Engineer: The surface in question lies on a HutD-family protein from Xanthomonadaceae, where a nanobody covers parts of several strands, the neighbouring loops and both ends of the chain.

The target sequence is: MVADLPAPQVLPAHEHRRERWRNGLGWTRQIMAWPAGDAHWLWRLSVAEIEQPAPYSTFPGVDREHVLLEGEGLRLRFGDGRLEALDPPGGRARFAGEVPVTGEPLGGRAVALNLMWRRDAFQAELLHRPLVGPMLFFAGGAETWLLYLRSGQARFDAASGLAPMAQGDAAVLAAPARRRFLLDGGGELLAMRLRLRTPG

The starting nanobody is: QVQLQESGGGLVQPGGSLRLSCAASGLLPYVVSMSWYRQAPGKERELVATTWIRSGSTQYADSVKGRFTISRDNAKNTVSLQMNSLKPEDTAVYYCNLLLTVSGRLEDYWGQGTQVTVSS

Predicted structure:
Amino acid sequence: MVADLPAPQVLPAHEHRRERWRNGLGWTRQIMAWPAGDAHWLWRLSVAEIEQPAPYSTFPGVDREHVLLEGEGLRLRFGDGRLEALDPPGGRARFAGEVPVTGEPLGGRAVALNLMWRRDAFQAELLHRPLVGPMLFFAGGAETWLLYLRSGQARFDAASGLAPMAQGDAAVLAAPARRRFLLDGGGELLAMRLRLRTPG
Amino acid sequence: QVQLQESGGGLVQPGGSLRLSCAASGLLPYVVSMSWYRQAPGKERELVATTWIRSGSTQYADSVKGRFTISRDNAKNTVSLQMNSLKPEDTAVYYCNLLLTVSGRLEDYWGQGTQVTVSS
């Protein structure tokens, strides 16, 4: 079976499944893993809720980008003793999934976005953008966009057939050939571009 | 155009071993992964093992860890699955899967399958 692209869609916050970590030290709300229902996922978007210092699961062959959404901060302590601070607003870090890391919330509970992708299949870029009126996204061929609306409200062009976005909603924008998506509204947006790796 | 040919299936007693091979031919512009899946009667197809070409990392289903080993030979575009300590629960049709990028799209290809039967 040829692998299908994800359908373009809004992923409302109330539909994100919340699961307790095995160690009991945090929660994960999965937004989407693609392909769905397959242990062989190629990218995954989730939100972590970290209540106390907790070791993260490792993911060999996966790269990760972590963005603070809520809380006074999150410190990442790597296995070699290095520290990276995710400070408000929107502090972020990128790291390899096989590296041991402990997340240490500052001043209480921290909430962070977690983008993971197979480095063999994709390159990823995360952009933090204020949304002030219309914003244009091109997806298709080698490029998929993942959106997360940190604050505010937005709607896609009527021709898209996509639901509106509220705070905490995500969206997947994908198409077999180059397609334009117009998002209009206000707030703060995290935009993640996944591009297929090319031969080389 | 891309063709996958599996071999090495058969009947084996519990505790025995088999080695499956899958040869890929045709135009292979960028191979992302080579994998083995299996499907037992009345069950859904499940991932058994994957080797990721660029990184060299491997991935195994929990049910086969420590017993199965995936390996590849890039010069021949061949992936193999060494299956040791076989159990009746491993009885299934085993499929080779190739994931590649072509013309800016991900595509996957499947072999015809090879039967593995573990029985007294």
């Amino acid at each position: 079976m040829v692998a299908d692209l994800p359908a373009p869609q809004v992923l409302p916050a109330h539909e994100h499944r919340r699961e307790r970590w095995r160690n009991g030290l945090g929660w994960t709300r999965q937004i989407m893993a693609w392909p769905a229902g397959d242990a062989h996922w190629l990218w995954r978007l989730s939100v972590a809720e970290i209540e106390q210092p907790a070791p993260y699961s490792t993911f060999p062959g996966v790269d990760r980008e972590h963005v603070l959404l809520e809380g006074e901060g999150l410190r990442l302590r790597f296995g070699d003793g290095r520290l990276e601070a995710l400070d408000p607003p929107g502090g972020r870090a990128r790291f390899a999934g096989e590296v041991p890391v402990t997340g240490e919330p500052l001043g209480g509970r921290a909430v962070a976005l977690n983008l993971m992708w197979r480095r063999d299949a994709f390159q990823a870029e995360l952009l933090h953008r204020p949304l002030v009126g219309p914003m244009l996204f091109f997806a298709g061929g080698a490029e998929t966009w993942l959106l997360y609306l940190r604050s505010g409200q937005a709607r896609f062009d009527a021709a898209s057939g996509l639901a509106p976005m509220a705070q905490g909603d995500a969206a997947v924008l994908a198409a077999p050939a180059r397609r334009r998506f117009l998002l209009d509204g206000g707030g703060e947006l995290l935009a993640m571009r996944l591009r297929l790796r090319t031969p080389g | 155009q891309v063709q996958l040919q599996e071999s090495g299936g058969g009947l084996v007693q519990p505790g025995g071993s088999l080695r499956l091979s899958c040869a890929a031919s045709g135009l292979l512009p960028y191979v992302v992964s080579m994998s083995w899946y299996r499907q037992a009667p009345g069950k859904e197809r499940e991932l058994v093992a994957t080797t990721w070409i660029r990184s060299g990392s491997t991935q195994y289903a929990d049910s086969v860890k420590g017993r199965f080993t995936i390996s590849r030979d890039n010069a021949k575009n061949t992936v193999s699955l060494q299956m040791n300590s076989l159990k009746p629960e491993d009885t299934a049709v085993y499929y080779c899967n190739l994931l590649l990028t072509v013309s800016g799209r991900l595509e996957d290809y499947w072999g015809q399958g090879t039967q593995v039967t573990v029985s007294s």

Analyst: All structures and outcomes here come from a prediction model and may not reflect real binding. Residues are numbered sequentially along each chain, not by an antibody scheme. Every edit is in the binder, and each variant is built on and compared with the incumbent, the best design so far.

Engineer: Take Y30L/L106F. Tyr30 in CDR1 hydrogen-bonds to the backbone of target Asp120 and rests against Arg197 and Pro199. Leu106 in CDR3 meets target Trp34 and Leu196. What happens?

Analyst: This is a far poorer predicted binder, and the model cannot place it reliably. Leucine lacks tyrosine's hydroxyl, and phenylalanine may crowd the hydrophobic patch, but the two effects cannot be separated.

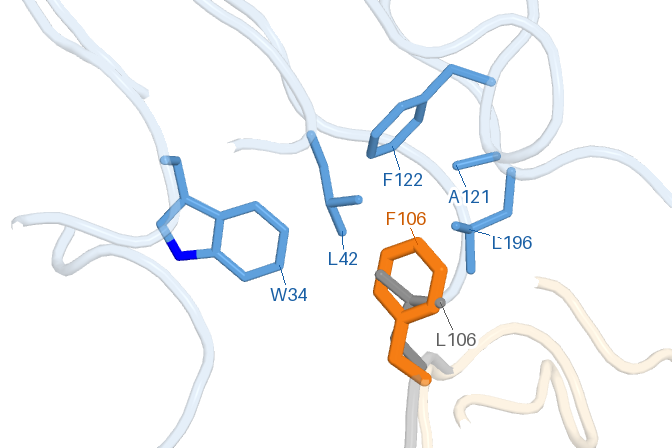
L106F near target Trp34, Leu42, Ala121, Phe122 and Leu196, with the old side chain gray, the new one orange and target residues blue. Throughout, dashed lines are the polar contacts of just the one model drawn; the text counts only contacts that most of the models share.

Engineer: What about S55T? Ser55 in CDR2 hydrogen-bonds to target Asp120 through both backbone and side chain.

Analyst: Computed binding goes down sharply, and no dependable arrangement of the complex emerges. Threonine keeps the hydroxyl and adds only a methyl, so the contacts offer no clear explanation.

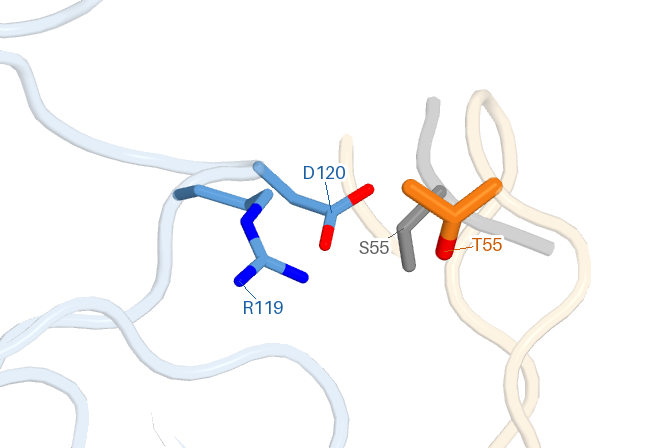
S55T near target Arg119 and Asp120, with the variant laid onto the earlier design's pose.

Engineer: D108S changes a CDR3 aspartate that lies against target Val2.

Analyst: It is expected to enhance affinity and becomes the incumbent. Ser108 makes a backbone-to-backbone hydrogen bond with target Met1, although framework Tyr37 loses its bond to target His40. A small, neutral side chain probably lets the loop settle closer to the target's hydrophobic N-terminus.

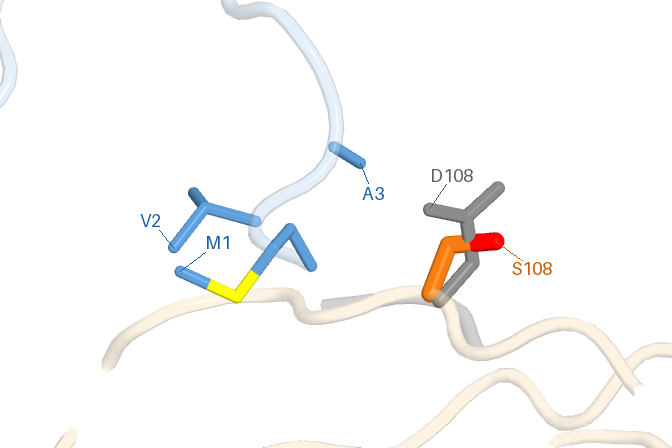
D108S beside target Met1, Val2 and Ala3.

Engineer: And V32I? Val32 in CDR1 touches target Asp120 and Ala121.

Analyst: The variant is more likely to bind, by the model, so Ile32 is carried forward with Ser108. It touches the same residues, and its extra carbon probably fills the space against them more snugly.

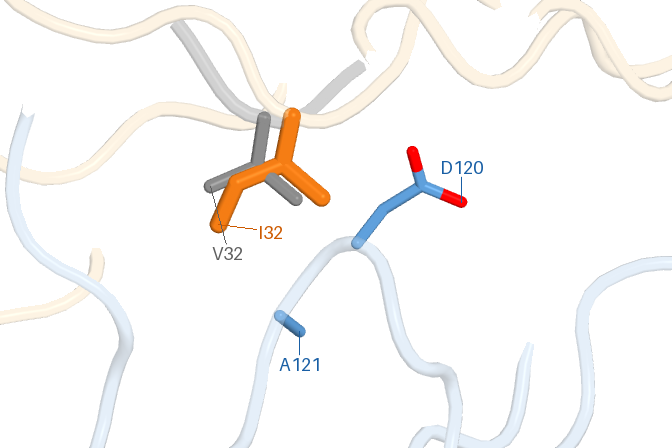
V32I against target Asp120 and Ala121.

Engineer: I32Y/W52N alters that isoleucine along with Trp52 in CDR2, which spans target His40, Leu42, Arg118 and Asp120.

Analyst: A large drop in affinity is expected, with the binder's placement left uncertain. Asparagine cannot cover the broad surface that tryptophan does, and tyrosine may be too big for position 32. Either could be responsible.

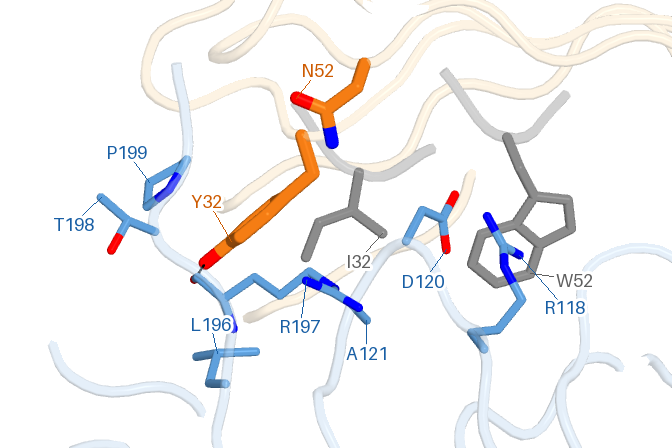
I32Y/W52N with target Arg118, Asp120, Ala121 and Leu196 through Pro199.

Engineer: How does S57V/G104L fare? Ser57 in CDR2 only grazes target Pro60 and Gly61, and Gly104 in CDR3 now just skims target Gly141, Ala142 and Leu196.

Analyst: It is a better predicted binder, and both edits join the incumbent. Val57 sits against Pro60, and Leu104 against Gly141 and Ala142. Binder Thr101 gains contact with target Leu196 and Thr198, and binder Arg105 with target Val2, while binder Gln59 loses a hydrogen bond to the target's Ala39 backbone. Closer nonpolar contact at the edges plausibly helps, though neither edit can take the credit alone.

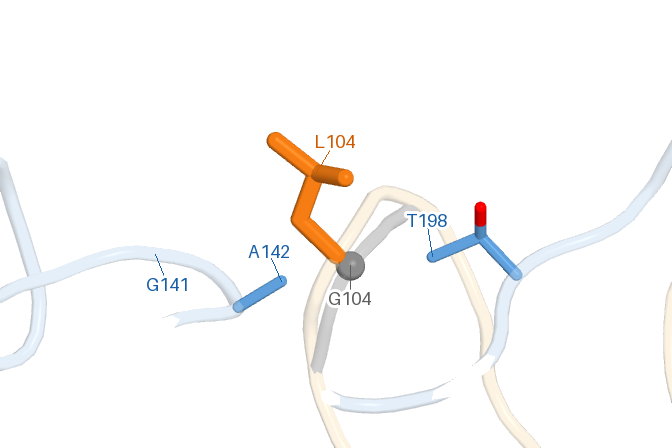
G104L near target Gly141, Ala142 and Thr198.

Engineer: Consider Y30R. In this incumbent, Tyr30 bonds to the target's Asp120 backbone and lies along Arg197, Thr198 and Pro199.

Analyst: By the model, it is much less likely to bind. Arg30 keeps Thr198 and Pro199 but gives up Asp120 and Arg197. Binder Arg54 loses packing against Asp120, and binder Thr101 loses Thr198 and its hydrogen bond to the Arg197 backbone. Losing the ring seems to unsettle the neighbours, and a positive charge near Arg197 may add to the cost.

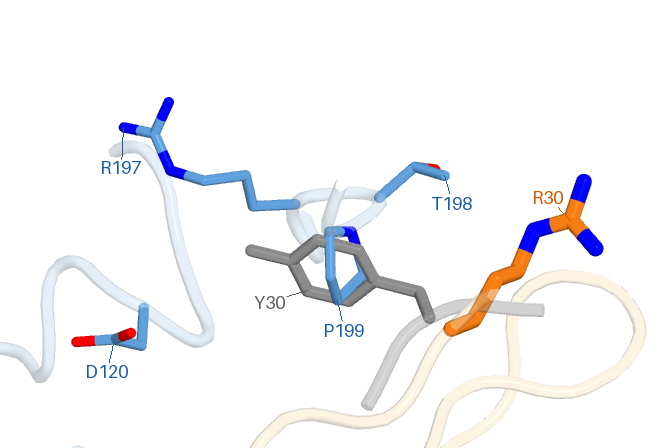
Y30R among target Asp120, Arg197, Thr198 and Pro199.

Engineer: What does S55T do on the present incumbent, where Ser55 still holds target Asp120 by backbone and side chain?

Analyst: Computed binding is about unchanged, and serine stays. Thr55 preserves the hydrogen bonds and leans on target Arg119 and Asp120, while binder Tyr37 regains its bond to target His40. The earlier drop may therefore reflect a more fragile starting interface, or model uncertainty, more than a lack of room.

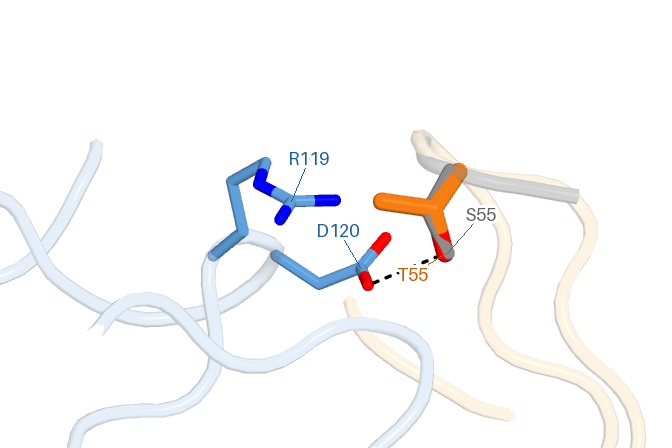
S55T beside target Arg119 and Asp120.

Engineer: Y30G/I53V removes the tyrosine side chain that links target Asp120 with the C-terminal tail. It also shortens Ile53 in CDR2, which only brushes Asp120.

Analyst: The pair is expected to reduce affinity. Gly30 hardly reaches target Pro199, and Val53 remains marginal. Binder Thr101 again loses its Arg197 bond and Thr198 contact, and binder Leu104 loses target Gly141. The missing ring is the likelier cause, although the edits are not separated.

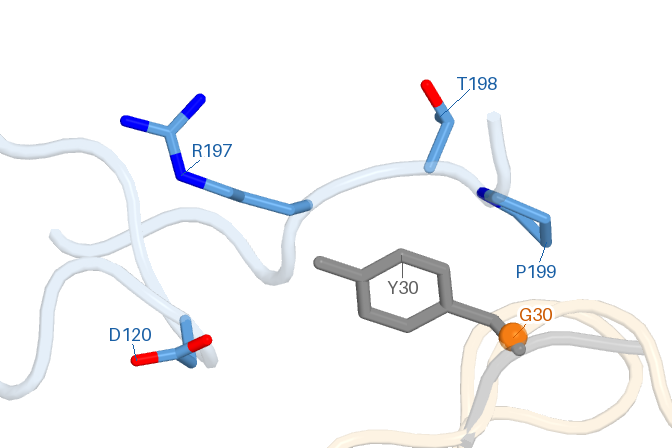
Y30G near target Asp120, Arg197, Thr198 and Pro199.

Engineer: T101V/E107Y lies in CDR3. Thr101 touches target Leu196 and Thr198 and bonds to the Arg197 backbone, while Glu107 rests on target Met1 and Val2.

Analyst: That gives a poorer predicted binder. Val101 keeps only Leu196, whereas Tyr107 retains Met1 and Val2. Binder Tyr30, Arg54 and Leu104 lose packing with target Thr198, Arg197 and Gly141, respectively. Valine has threonine's shape without its hydroxyl, so the lost hydrogen bond is a reasonable suspect, but Tyr107 may contribute.

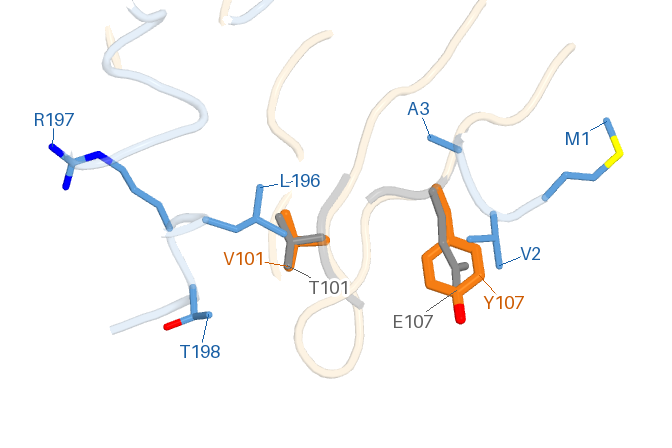
T101V/E107Y with target Met1 through Ala3 and Leu196 through Thr198.

Engineer: What about Y30V alone, replacing the ring that reaches target Asp120 and Arg197 through Pro199?

Analyst: Computed binding goes down. Val30 touches only Pro199. Binder Thr101 loses its hold on Arg197 and Thr198, and binder Arg105 leaves target Val2. Hydrophobicity alone appears insufficient without tyrosine's reach and hydroxyl.

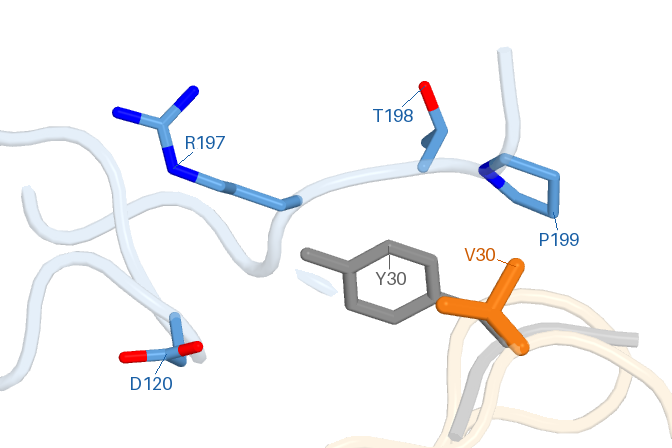
Y30V near target Asp120, Arg197, Thr198 and Pro199.

Engineer: Y30E puts an acid in place of the same tyrosine, whose contacts include target Arg197.

Analyst: It is less likely to bind, by the model. Glu30 touches target Pro199 and bonds to the Gly200 backbone, with no salt bridge to Arg197. Binder Thr50 loses its bond to target His40, and binder Arg54 and Thr101 lose packing with Asp120 and Leu196, respectively. A bond at the tail's tip apparently cannot replace the link to Asp120.

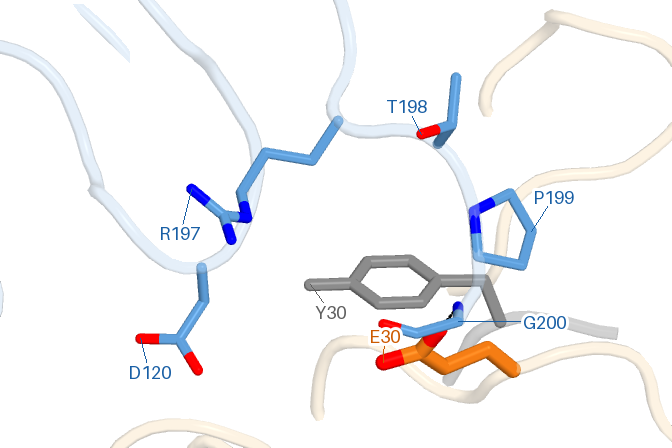
Y30E with target Asp120 and Arg197 through Gly200.

Engineer: E107Q takes the charge off the glutamate lying against target Met1 and Val2.

Analyst: Expected affinity hardly moves, so the incumbent stands. Gln107 makes only glancing contact with target Met1 and Ala3, and binder Arg105 loses Val2. Neither the charge nor these side-chain contacts seem to matter much.

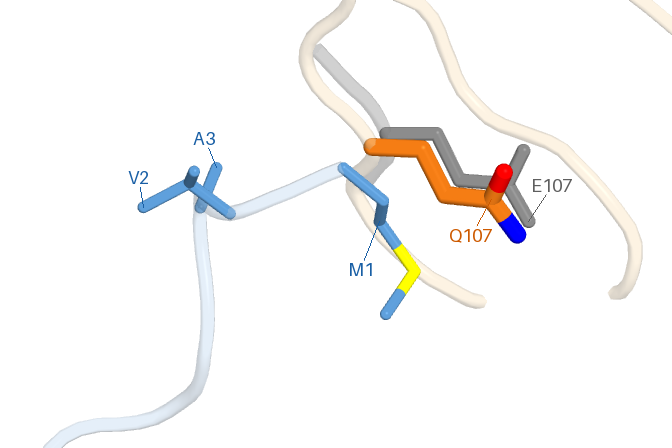
E107Q beside target Met1, Val2 and Ala3.

Engineer: And L104I, where the leucine covers target Gly141 and Ala142?

Analyst: It is an equally good predicted binder and is not adopted. Ile104 covers the same residues, though binder Tyr30 loses target Thr198. Where the side chain branches seems unimportant here.

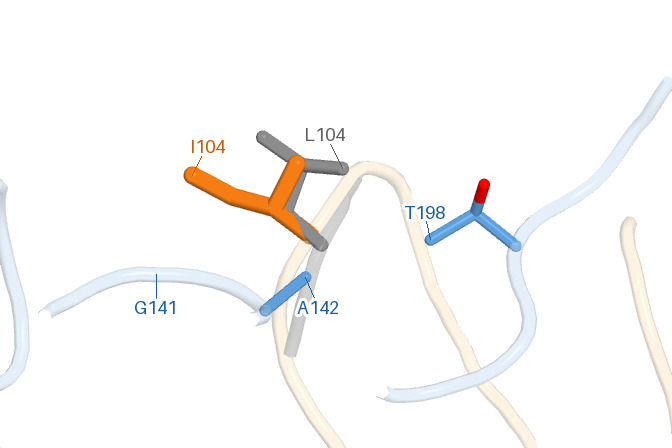
L104I near target Gly141, Ala142 and Thr198.

Engineer: L104M offers that Gly141 and Ala142 surface an unbranched side chain.

Analyst: Computed binding stays level, and leucine remains. Met104 gives up Gly141 but touches Ala142 and makes a backbone-to-backbone hydrogen bond with it, possibly an even trade.

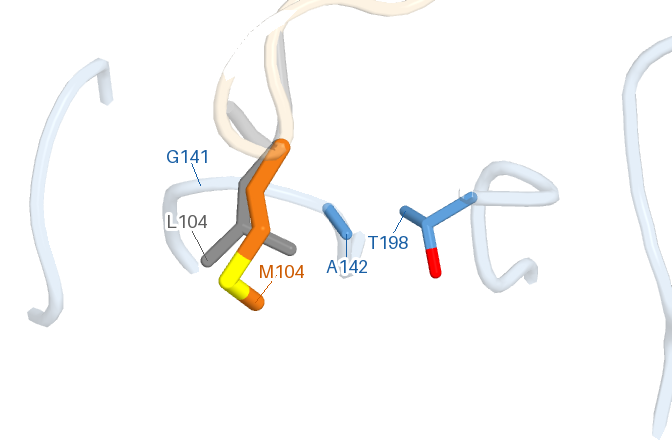
L104M near target Gly141, Ala142 and Thr198.

Engineer: L104N swaps the leucine on those target residues for a polar group of similar size.

Analyst: By the model, it is about as likely to bind, and the incumbent is kept. Asn104 still meets Gly141 and Ala142, while binder Thr50 loses its bond to target His40. This position is probably exposed enough that it need not be hydrophobic.

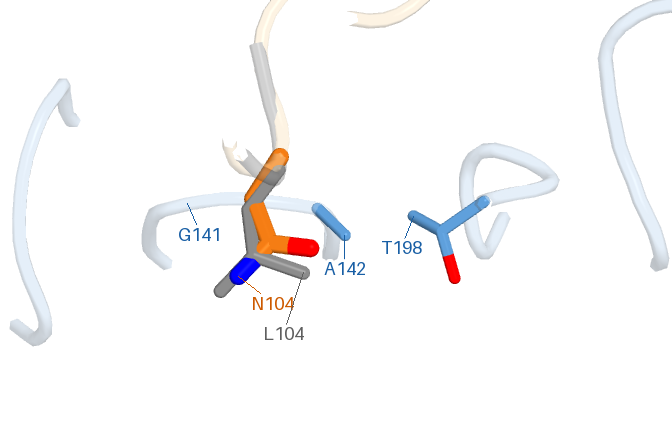
L104N near target Gly141, Ala142 and Thr198.

Engineer: In R105I/S108R, the outgoing Arg105 touches target Val2, and Ser108 pairs backbones with target Met1.

Analyst: The variant is expected to reduce affinity. Ile105 meets target Ala3, and Arg108 forms a salt bridge with target Asp4 in place of the Met1 bond. Binder Leu106 switches its backbone hydrogen bond from Ala3 to Asp4, while binder Thr101 and Leu104 lose target Thr198 and Gly141. The N-terminus seems to slip along CDR3 at a cost the salt bridge does not repay, though either edit could drive that.

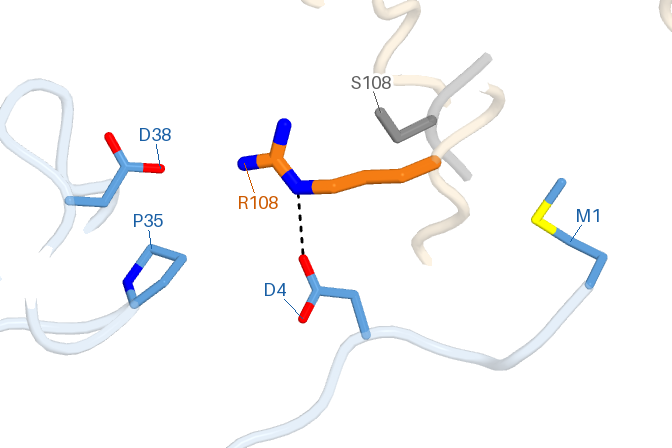
S108R with target Met1, Asp4, Pro35 and Asp38.

Engineer: I32K places a lysine where isoleucine sits against target Asp120 and Ala121. What follows?

Analyst: Computed binding goes down steeply. Lys32 bonds to the target's Arg197 backbone and does not pair with Asp120. Binder Tyr30 loses its Asp120 bond and its contact with Arg197 and Thr198. Binder Val57 and Trp110 gain contact with target Gly61 and Met1, respectively, but the long, charged side chain probably dislodges the more important tyrosine.

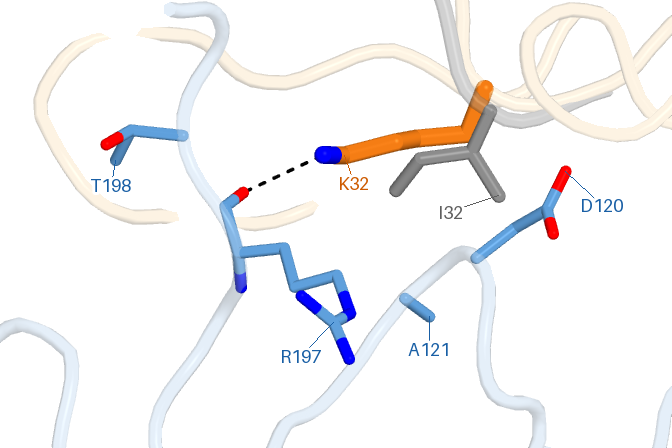
I32K among target Asp120, Ala121, Arg197 and Thr198.

Engineer: Which design comes out best overall?

Analyst: The one carrying V32I/S57V/G104L/D108S. It is a far better predicted binder than the start, and the model is confident of its interface.

Its sequence is: QVQLQESGGGLVQPGGSLRLSCAASGLLPYVISMSWYRQAPGKERELVATTWIRSGVTQYADSVKGRFTISRDNAKNTVSLQMNSLKPEDTAVYYCNLLLTVSLRLESYWGQGTQVTVSS

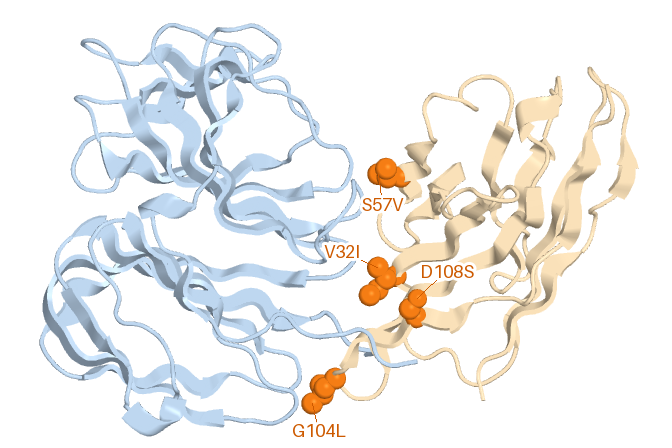
The whole final complex, with the target pale blue, the binder pale orange and side chains that differ from the start as orange spheres.

Engineer: So what does this target want from a binder?

Analyst: The predictions favor a firm grip around target Asp120 and the C-terminal tail. Binder Tyr30 links the two, and every variant replacing it is a poorer predicted binder. Beside it, position 32 favors a compact hydrophobic side chain, isoleucine over valine. In CDR2, the binder's Arg54 backbone and the hydroxyl at position 55 also hold Asp120, with serine the safer choice. Trp52 supplies a broad aromatic face across target His40, Leu42 and Arg118, though it is never changed alone.

In CDR3, the favored design has Thr101 bonding to the target's Arg197 backbone and Leu106 against target Trp34 and Leu196, both likewise changed only in pairs. Leu106 and a small, neutral Ser108 pair backbones with the target's N-terminus. The edges look more forgiving: position 104 accepts leucine, isoleucine, methionine or asparagine, position 107 accepts glutamate or glutamine, and Val57 provides a nonpolar contact with target Pro60.

The predictions argue against removing Tyr30, putting lysine at position 32, or shifting the N-terminal backbone pairing. They also argue against adding a charge merely because an opposite one lies nearby, since a new hydrogen bond or salt bridge can cost the contacts around it.